Scientist: The target is the pyruvate carboxyltransferase domain of Sulfolobus acidocaldarius homocitrate synthase: VGILDSTLREGEQTPGVVFTTDQRVEIAKALSDIGVQMIEAGHPAVSPDIYEGIRRIIKLKREGVIKSEIVAHSRAVKRDIEVGAEIEADRIAIFYGISDTHLKAKHHTTRDEALRSIAETVSYAKSHGVKVRFTAEDATRADYQYLLEVIKTVRDAGADRVSIADTVGVLYPSRTRELFKDLTSRFPDIEFDIHAHNDLGMAVANVLAAAEGGATIIHTTLNGLGERVGIAPLQVVAAALKYHFGIEVVDLKKLS

The starting design is a 93-residue minibinder: HHHFDEEDFTEEEKEVLEFLEMLADYYAPSFKNAAKSGKFSEDEFNYAVDVFYELGLSILKKRGFKNPKAYKYLYELKKELKDLVKELFEKLN

Predicted starting complex, target first:
């Protein structure tokens, strides 16, 4: 199991948190230096400043200064995908809310129309020669059979990773373990990420449970920055992996 | 406030106990925020405290720690979180 750090995307969604272009680059360099496996560097279609920061990070990746895989956040629309491909991200992470709440209120669509849109955009991203992760936003409140259908759809369209987002922070560890055991057994050709919000304080316990169930990437931010109370904090997850599983995925001394 | 007597513990025990303190410290702000929202019952908070405690016990046992003072310290962290839950719900009601 490894770490994806989303300080530069999830962390920037914290009220009052805005990174300058220079700060974005320096944070990415620090994350790579401590050994984080993947960096979600931002959503490049959002603004020119964010785009420029991500472009500089990718340049540093090509120069060998940054070792981490660089992931670009993307709506399920062709324009965002084109921007992520143009900037030459290592991976595009396409997100779509799949709970009935999000389908109705956020996307104004039906389950079937959403599946078609998701398939089209994953295929479109793959056609650009980029690796694709699909992020099932609000997945923990979705109808489970629909979640399974969404995962099958994105796999068939060319995604090799799916992120399960506990967008409202409602997972319990025993349920999380069972969920990931079931998903990994059904989809052995997909690698799963866990993105757990910390609304009841259980984000760290939930990401450990997801890893026990077969998740291969845990999402973190520095100090747990993110919406509301944020997600699992990088330094806590790294220590928990050491003490619970006996593995050091990052250099713990550099986190101090 | 979350300090233990370092002379009671090996270096490995101290490292793990410091981690458990850090873990408990991340629960407390979440509880305070969640209590303000009004969306969660006292039972849900108490369940989350039990999750913290069980994770801590699992870590101590997997590391093979036999020192009863380490287990007592983890229990004290659990009690601090339980007391916080009680305090938060008394203030809201």
């Amino acid at each position: 199991v490894g770490i994806l750090d989303s300080t530069l995307r999830e962390g920037e969604q914290t009220p009052g948190v805005v990174f300058t272009t220079d700060q974005r680059v320096e944070i990415a360099k620090a994350l790579s230096d401590i050994g984080v496996q993947m960096i979600e560097a931002g959503h490049p279609a959002v603004s020119p400043d964010i785009y420029e920061g991500i472009r500089r990070i990718i340049k540093l990746k090509r120069e060998g200064v940054i070792k981490s895989e660089i992931v670009a956040h993307s709506r399920a629309v062709k324009r965002d995908i084109e921007v992520g491909a143009e900037i030459e991200a290592d991976r595009i992470a396409i997100f779509y809310g799949i709970s009935d709440t999000h389908l109705k209120a956020k996307h104004h669509t039906t389950r079937d129309e959403a599946l078609r849109s998701i398939a089209e955009t994953v295929s479109y991203a793959k056609s650009h020669g980029v690796k694709v992760r699909f992020t099932a936003e609000d997945a923990t409140r979705a109808d489970y059979q629909y979640l399974l259908e969404v995962i099958k759809t994105v796999r068939d369209a060319g995604a090799d990773r799916v992120s399960i987002a506990d967008t409202v922070g409602v997972l319990y560890p025993s349920r999380t373990r069972e969920l990931f055991k079931d998903l990994t057994s059904r989809f052995p050709d997909i690698e799963f990420d866990i993105h757990a919000h910390n609304d009841l304080g259980m984000a760290v316990a939930n990401v450990l449970a997801a890893a026990e169930g077969g998740a291969t990437i845990i999402h973190t931010t520095l100090n747990g920055l993110g919406e509301r109370v944020g997600i699992a904090p990088l330094q806590v997850v790294a220590a928990a992996l050491k003490y619970h599983f006996g593995i050091e995925v990052v250099d713990l001394k550099k986190l101090s | 406030h979350h300090h233990f007597d370092e002379e009671d513990f090996t270096e490995e025990e101290k490292e793990v106990l410091e981690f458990l303190e850090m873990l408990a410290d991340y629960y407390a702000p979440s509880f305070k925020n969640a209590a303000k929202s009004g969306k969660f019952s006292e039972d849900e908070f108490n369940y989350a405290v039990d999750v913290f405690y069980e994770l801590g016990l699992s870590i101590l046992k997997k590391r093979g720690f036999k020192n009863p003072k380490a287990y007592k310290y983890l229990y004290e962290l659990k009690k601090e979180l339980k007391d916080l839950v009680k305090e938060l719900f008394e203030k809201l009601n």

How does it sit?

Colleague: Its first two helices cover the target's Leu200, Met202, Val204 and Val236, reaching Tyr243 and His244. Residues numbered above 93 are always the target's. All structures and binding changes here are computed, not measured.

Scientist: Binder Tyr26 touches Pro233 and Val236 and hydrogen-bonds to Gln235, while Phe31 touches Leu200. What would you expect from phenylalanine in place of Tyr26 and glutamate in place of Phe31?

Colleague: Expect weaker binding, with no reliable pose. Losing the hydroxyl or putting charge beside Leu200 could be responsible.

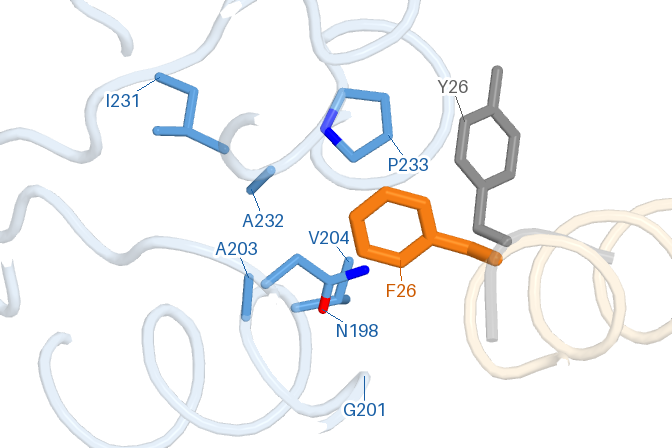
Phenylalanine in place of Tyr26 near Asn198 and Pro233, with the old side chain gray, the new orange and target residues blue. Each close-up shows one of several predicted models, with close polar atoms joined by dashes; the text follows the consensus of the predictions, so the two can differ.

Scientist: Phe19 rests against Val236, Ala239, Ala240 and Tyr243, and Phe45 against Leu200. Describe binding with leucine in place of Phe19 and aspartate in place of Phe45.

Colleague: It is predicted to be far weaker, and the pose is uncertain. Aspartate probably suits greasy Leu200 poorly, though neither substitution is isolated.

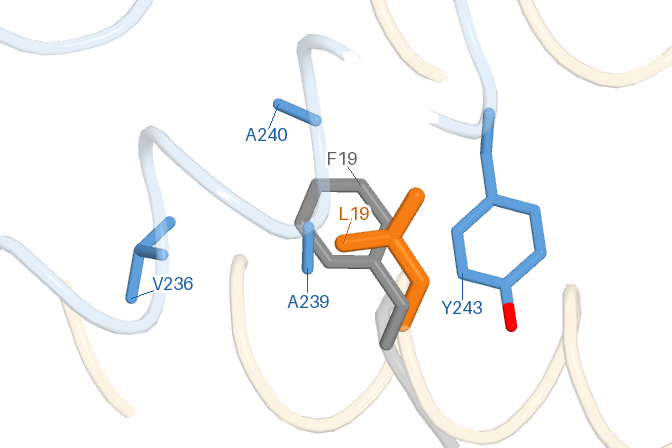
Leucine in place of Phe19, with Val236, Ala239 and Tyr243.

Scientist: Tyr27 lies against Gly201 and Met202. Good or bad for binding: asparagine in place of Tyr27?

Colleague: Bad, by prediction. Asparagine hydrogen-bonds to Gly201's backbone but loses Met202, suggesting the ring's coverage matters more.

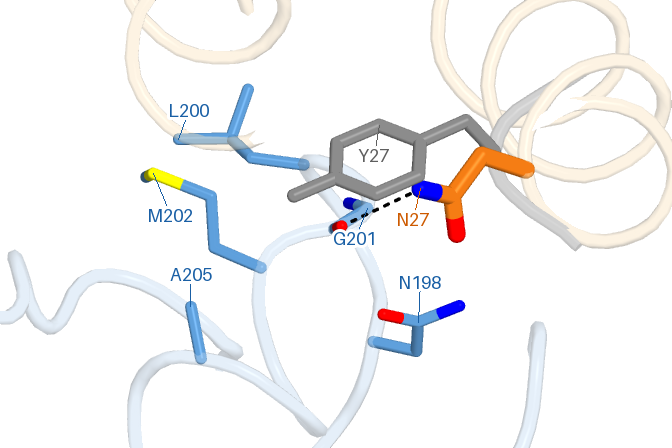
Asparagine in place of Tyr27, with Gly201 and Met202.

Scientist: Lys39, in the binder's loop, has no steady contact. Does arginine in place of Lys39 help?

Colleague: Yes, predicted binding goes up, making this the best design so far. Arginine hydrogen-bonds to Val168's backbone and forms a salt bridge with Asp199, which binder Phe40 now touches. These gains apparently outweigh the like charge of nearby Arg228.

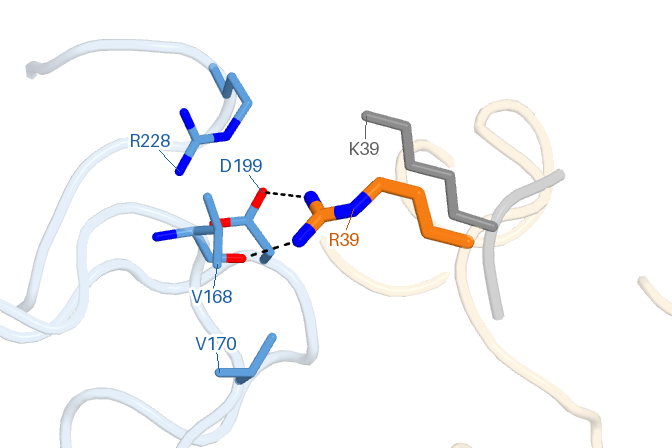
Arginine in place of Lys39, with Val168, Asp199 and Arg228.

Scientist: Glu44 hydrogen-bonds to Tyr172, and Phe45 covers Leu200. How would serine in place of Glu44 and valine in place of Phe45 change the interaction?

Colleague: They are predicted to weaken it greatly. Both smaller residues only graze Leu200, and the Tyr172 bond disappears. Lost hydrophobic cover is a plausible cause.

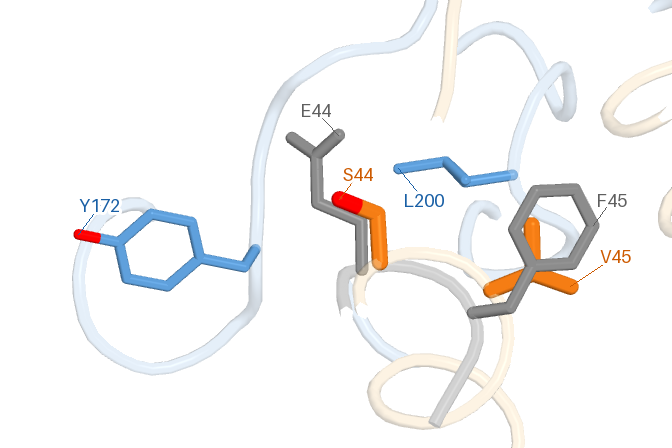
Serine in place of Glu44 and valine in place of Phe45, with Tyr172 and Leu200.

Scientist: Does glycine in place of Tyr27, the ring on Gly201 and Met202, improve binding?

Colleague: No, predicted binding worsens. Glycine makes no lasting contact and tends to loosen helices. As with asparagine, the missing ring probably matters.

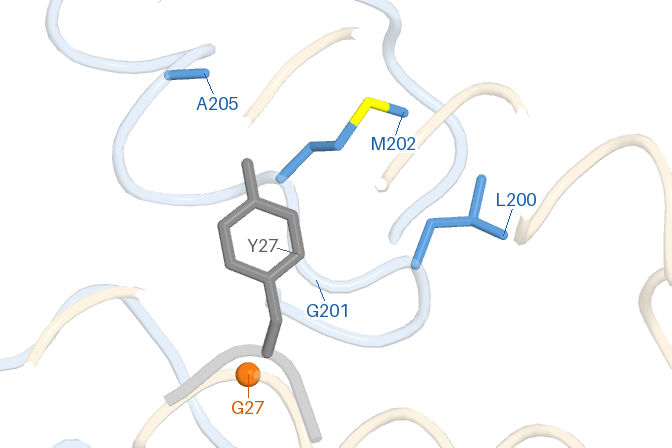
Glycine in place of Tyr27, with Gly201 and Met202.

Scientist: Lys62 lies along His244 and hydrogen-bonds to its backbone. What would you expect from glutamine in place of Lys62?

Colleague: Expect much weaker binding. Glutamine merely brushes Tyr243 and His244, so it seems to replace neither lysine's bond nor its packing.

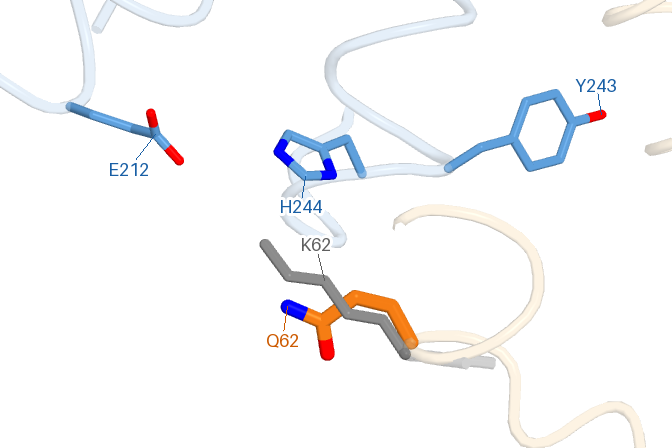
Glutamine in place of Lys62, with Glu212, Tyr243 and His244.

Scientist: Glu15 skims Lys242 and Tyr243, Leu23 touches Val204, and Tyr47 touches Tyr172 and Met202. Describe the variant with glutamine in place of Glu15, isoleucine in place of Leu23 and lysine in place of Tyr47.

Colleague: It binds far more weakly in the prediction. All three make only glancing contact, and position 47 loses Met202. Thinner hydrophobic packing may explain it.

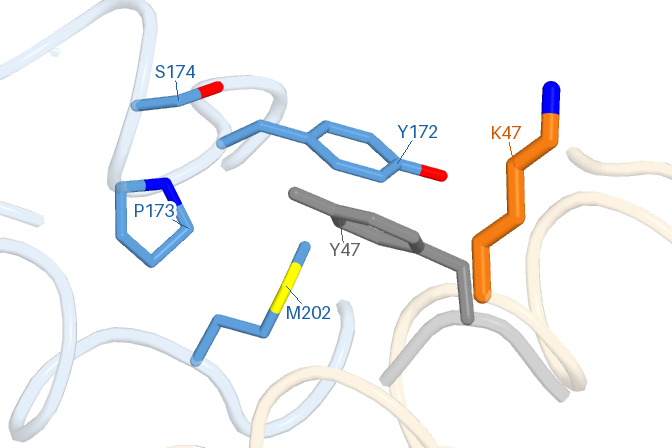
Lysine in place of Tyr47, with Tyr172 and Met202.

Scientist: Like Glu15, Arg63 skims Lys242 and Tyr243, while Leu23 meets Val204. Good or bad: serine in place of Glu15, tryptophan in place of Leu23 and phenylalanine in place of Arg63?

Colleague: Neither, as modelled, so they aren't kept. Tryptophan adds Val236 and phenylalanine settles against Tyr243, but binder Tyr27 loses Met202 and Leu55 loses Leu208 and His244. Gains and losses may cancel.

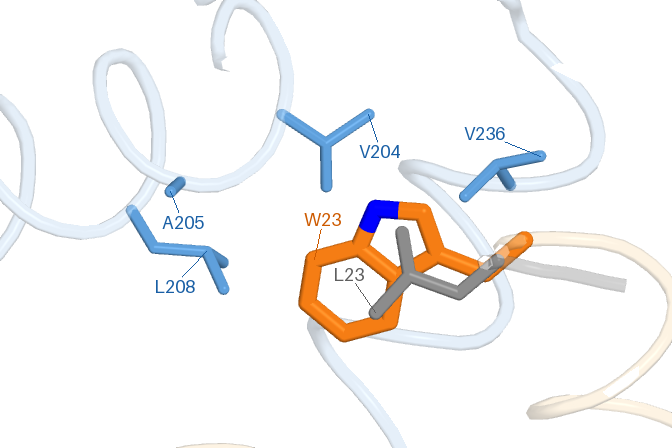
Tryptophan in place of Leu23, with Val204 and Val236.

Scientist: Tyr26 touches Pro233, Ala34 grazes Asp199 and Leu200, and Lys62 bonds to His244. Do isoleucine in place of Tyr26, glutamine in place of Ala34 and leucine in place of Lys62 help?

Colleague: No, predicted binding stays about the same, and they aren't kept. Isoleucine touches Val204 and Pro233, its backbone bonding to Asn198, and glutamine reaches Asp199. Leucine still packs against His244, so lysine's bond seems dispensable in this combination.

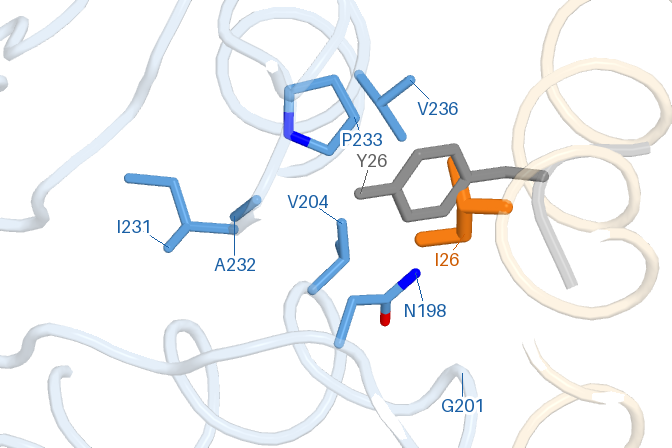
Isoleucine in place of Tyr26, with Asn198, Val204 and Pro233.

Scientist: Asn33 touches Val229, and Lys62 holds His244. How would lysine in place of Asn33 and arginine in place of Lys62 change things?

Colleague: They would greatly weaken predicted binding. With no dependable pose, contacts can't say which is responsible.

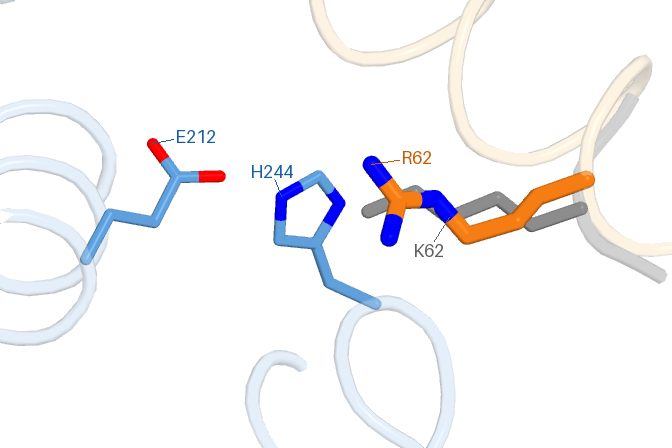
Arginine in place of Lys62, with Glu212 and His244.

Scientist: Phe19 spans Val236, Ala239, Ala240 and Tyr243. Does valine in place of Phe19 improve binding?

Colleague: Yes, by prediction, and it joins Arg39 in the best design so far. Valine touches Ala239, while binder Glu15 now bonds to Tyr243, Leu23 reaches Val236, and Tyr26 bonds to Asn223's backbone. Less bulk may let the helix settle, which also casts suspicion on aspartate in the earlier leucine variant.

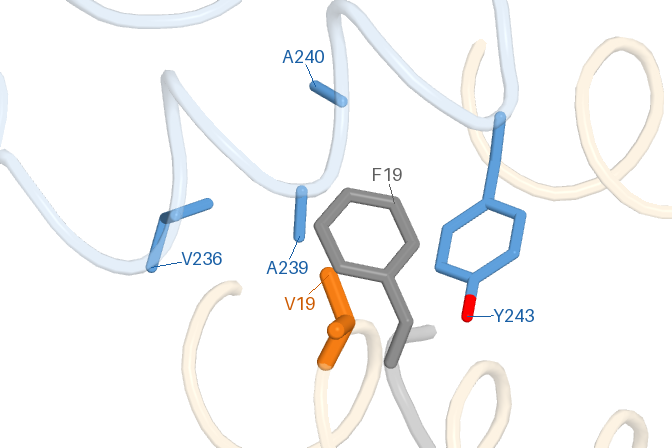
Valine in place of Phe19, with Ala239 and Tyr243.

Scientist: Ser30 bonds to Asn198, Arg39 to Val168 and Asp199, and Lys62 touches His244. What would you expect from glutamine in place of Ser30, tyrosine in place of Arg39 and leucine in place of Lys62?

Colleague: Expect far weaker binding and no trustworthy pose. Leucine was tolerated in another combination, so disrupting the polar contacts at 30 or 39 seems the likelier cause.

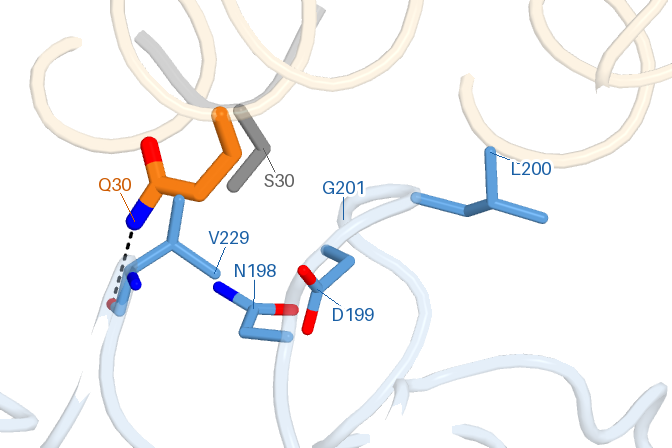
Glutamine in place of Ser30, with Asn198 and Leu200.

Scientist: Tyr26 now contacts Asn223, Pro233 and Val236, and Arg63 rests on Tyr243. Describe binding with aspartate in place of Tyr26 and asparagine in place of Arg63.

Colleague: It is predicted to be tighter, so both carry forward. Aspartate hydrogen-bonds to Asn198 while still touching Pro233, and asparagine bonds to Tyr243's backbone. Short polar side chains may fit these partners well, though neither earns the credit alone.

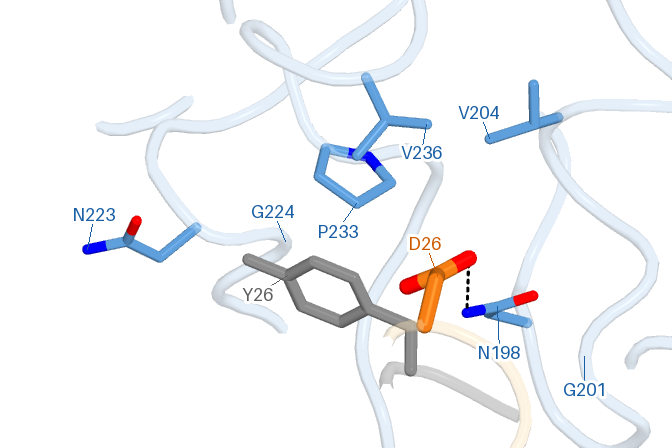
Aspartate in place of Tyr26, with Asn198 and Pro233.

Scientist: Ser30 hydrogen-bonds to Asn198's side chain and backbone. Good or bad: asparagine in place of Ser30?

Colleague: Very bad for predicted binding. Asparagine keeps the backbone bond and touches Val229, but the side-chain bond goes, and binder Ala48 loses Leu200. The spot may only have room for something small.

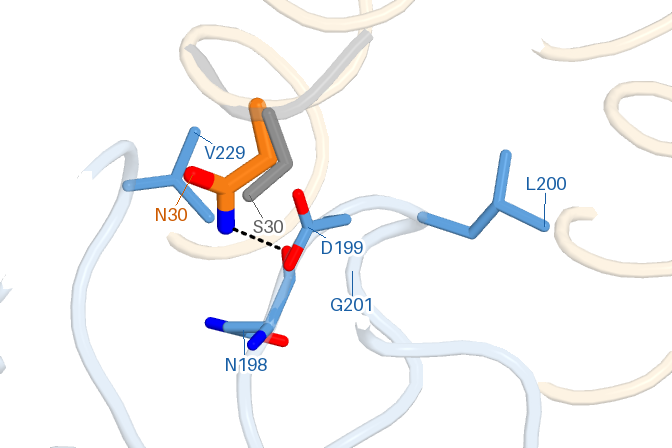
Asparagine in place of Ser30, with Asn198 and Val229.

Scientist: Asn46, Lys86 and Lys91 have no steady target contact. Do tyrosine in place of Asn46, aspartate in place of Lys86 and glutamate in place of Lys91 help?

Colleague: Yes, predicted binding rises, and all three enter the best design so far. None makes steady contact, so the interface doesn't explain the gain.

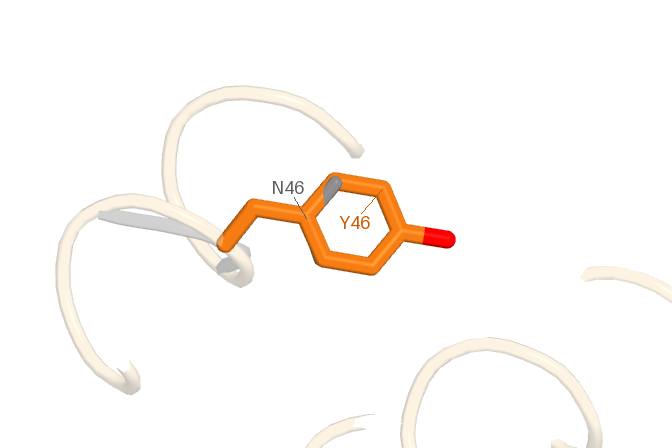
Tyrosine in place of Asn46, with no target residue close enough to draw.

Scientist: Glu11 has no steady contact, and Glu44 now only grazes Leu200. How would proline in place of Glu11 and methionine in place of Glu44 change the interaction?

Colleague: Predicted binding barely changes, so neither is kept. Proline makes no lasting contact, and methionine packs against Leu200, which may already be adequately covered.

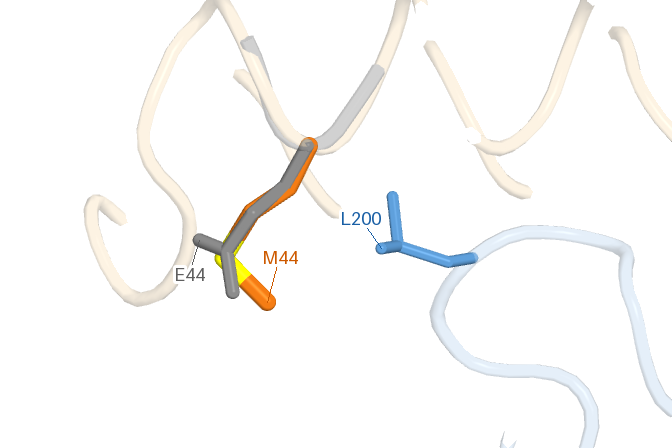
Methionine in place of Glu44, with Leu200.

Scientist: Which design is best overall?

Colleague: The one carrying Val19, Asp26, Arg39, Tyr46, Asn63, Asp86 and Glu91. It has a confident modelled interface and is predicted to bind far better than the start.

Its sequence is: HHHFDEEDFTEEEKEVLEVLEMLADDYAPSFKNAAKSGRFSEDEFYYAVDVFYELGLSILKKNGFKNPKAYKYLYELKKELKDLVDELFEELN

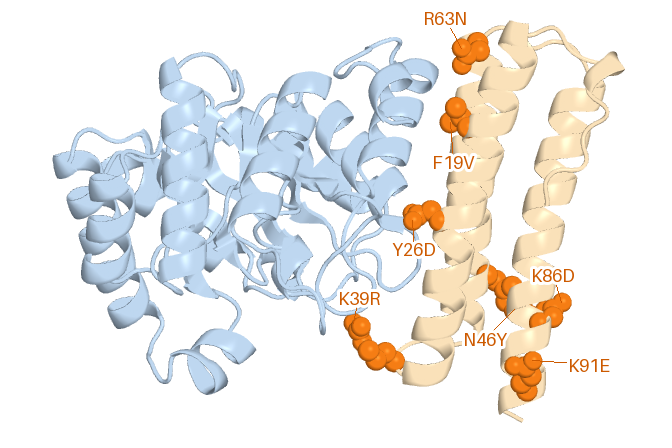
The final complex, with the target pale blue, the binder pale orange and side chains that differ from the start as orange spheres.

Scientist: What does this target want from a binder?

Colleague: The predictions favor hydrophobic cover with well-placed polar contacts. Keep binder rings at 27 and 47 against Met202 and at 31 and 45 against Leu200, though only 27 is varied alone. Leu23 and Leu55 cover Val204 and Leu208, and valine suits 19 better than phenylalanine.

For polar contacts, they favor serine at 30 against Asn198, arginine at 39 against Asp199, lysine at 62 against His244, and the pairing of aspartate at 26 with asparagine at 63. Avoid shrinking 27, enlarging 30, glutamine at 62 and, more tentatively, acidic replacements for the rings on Leu200.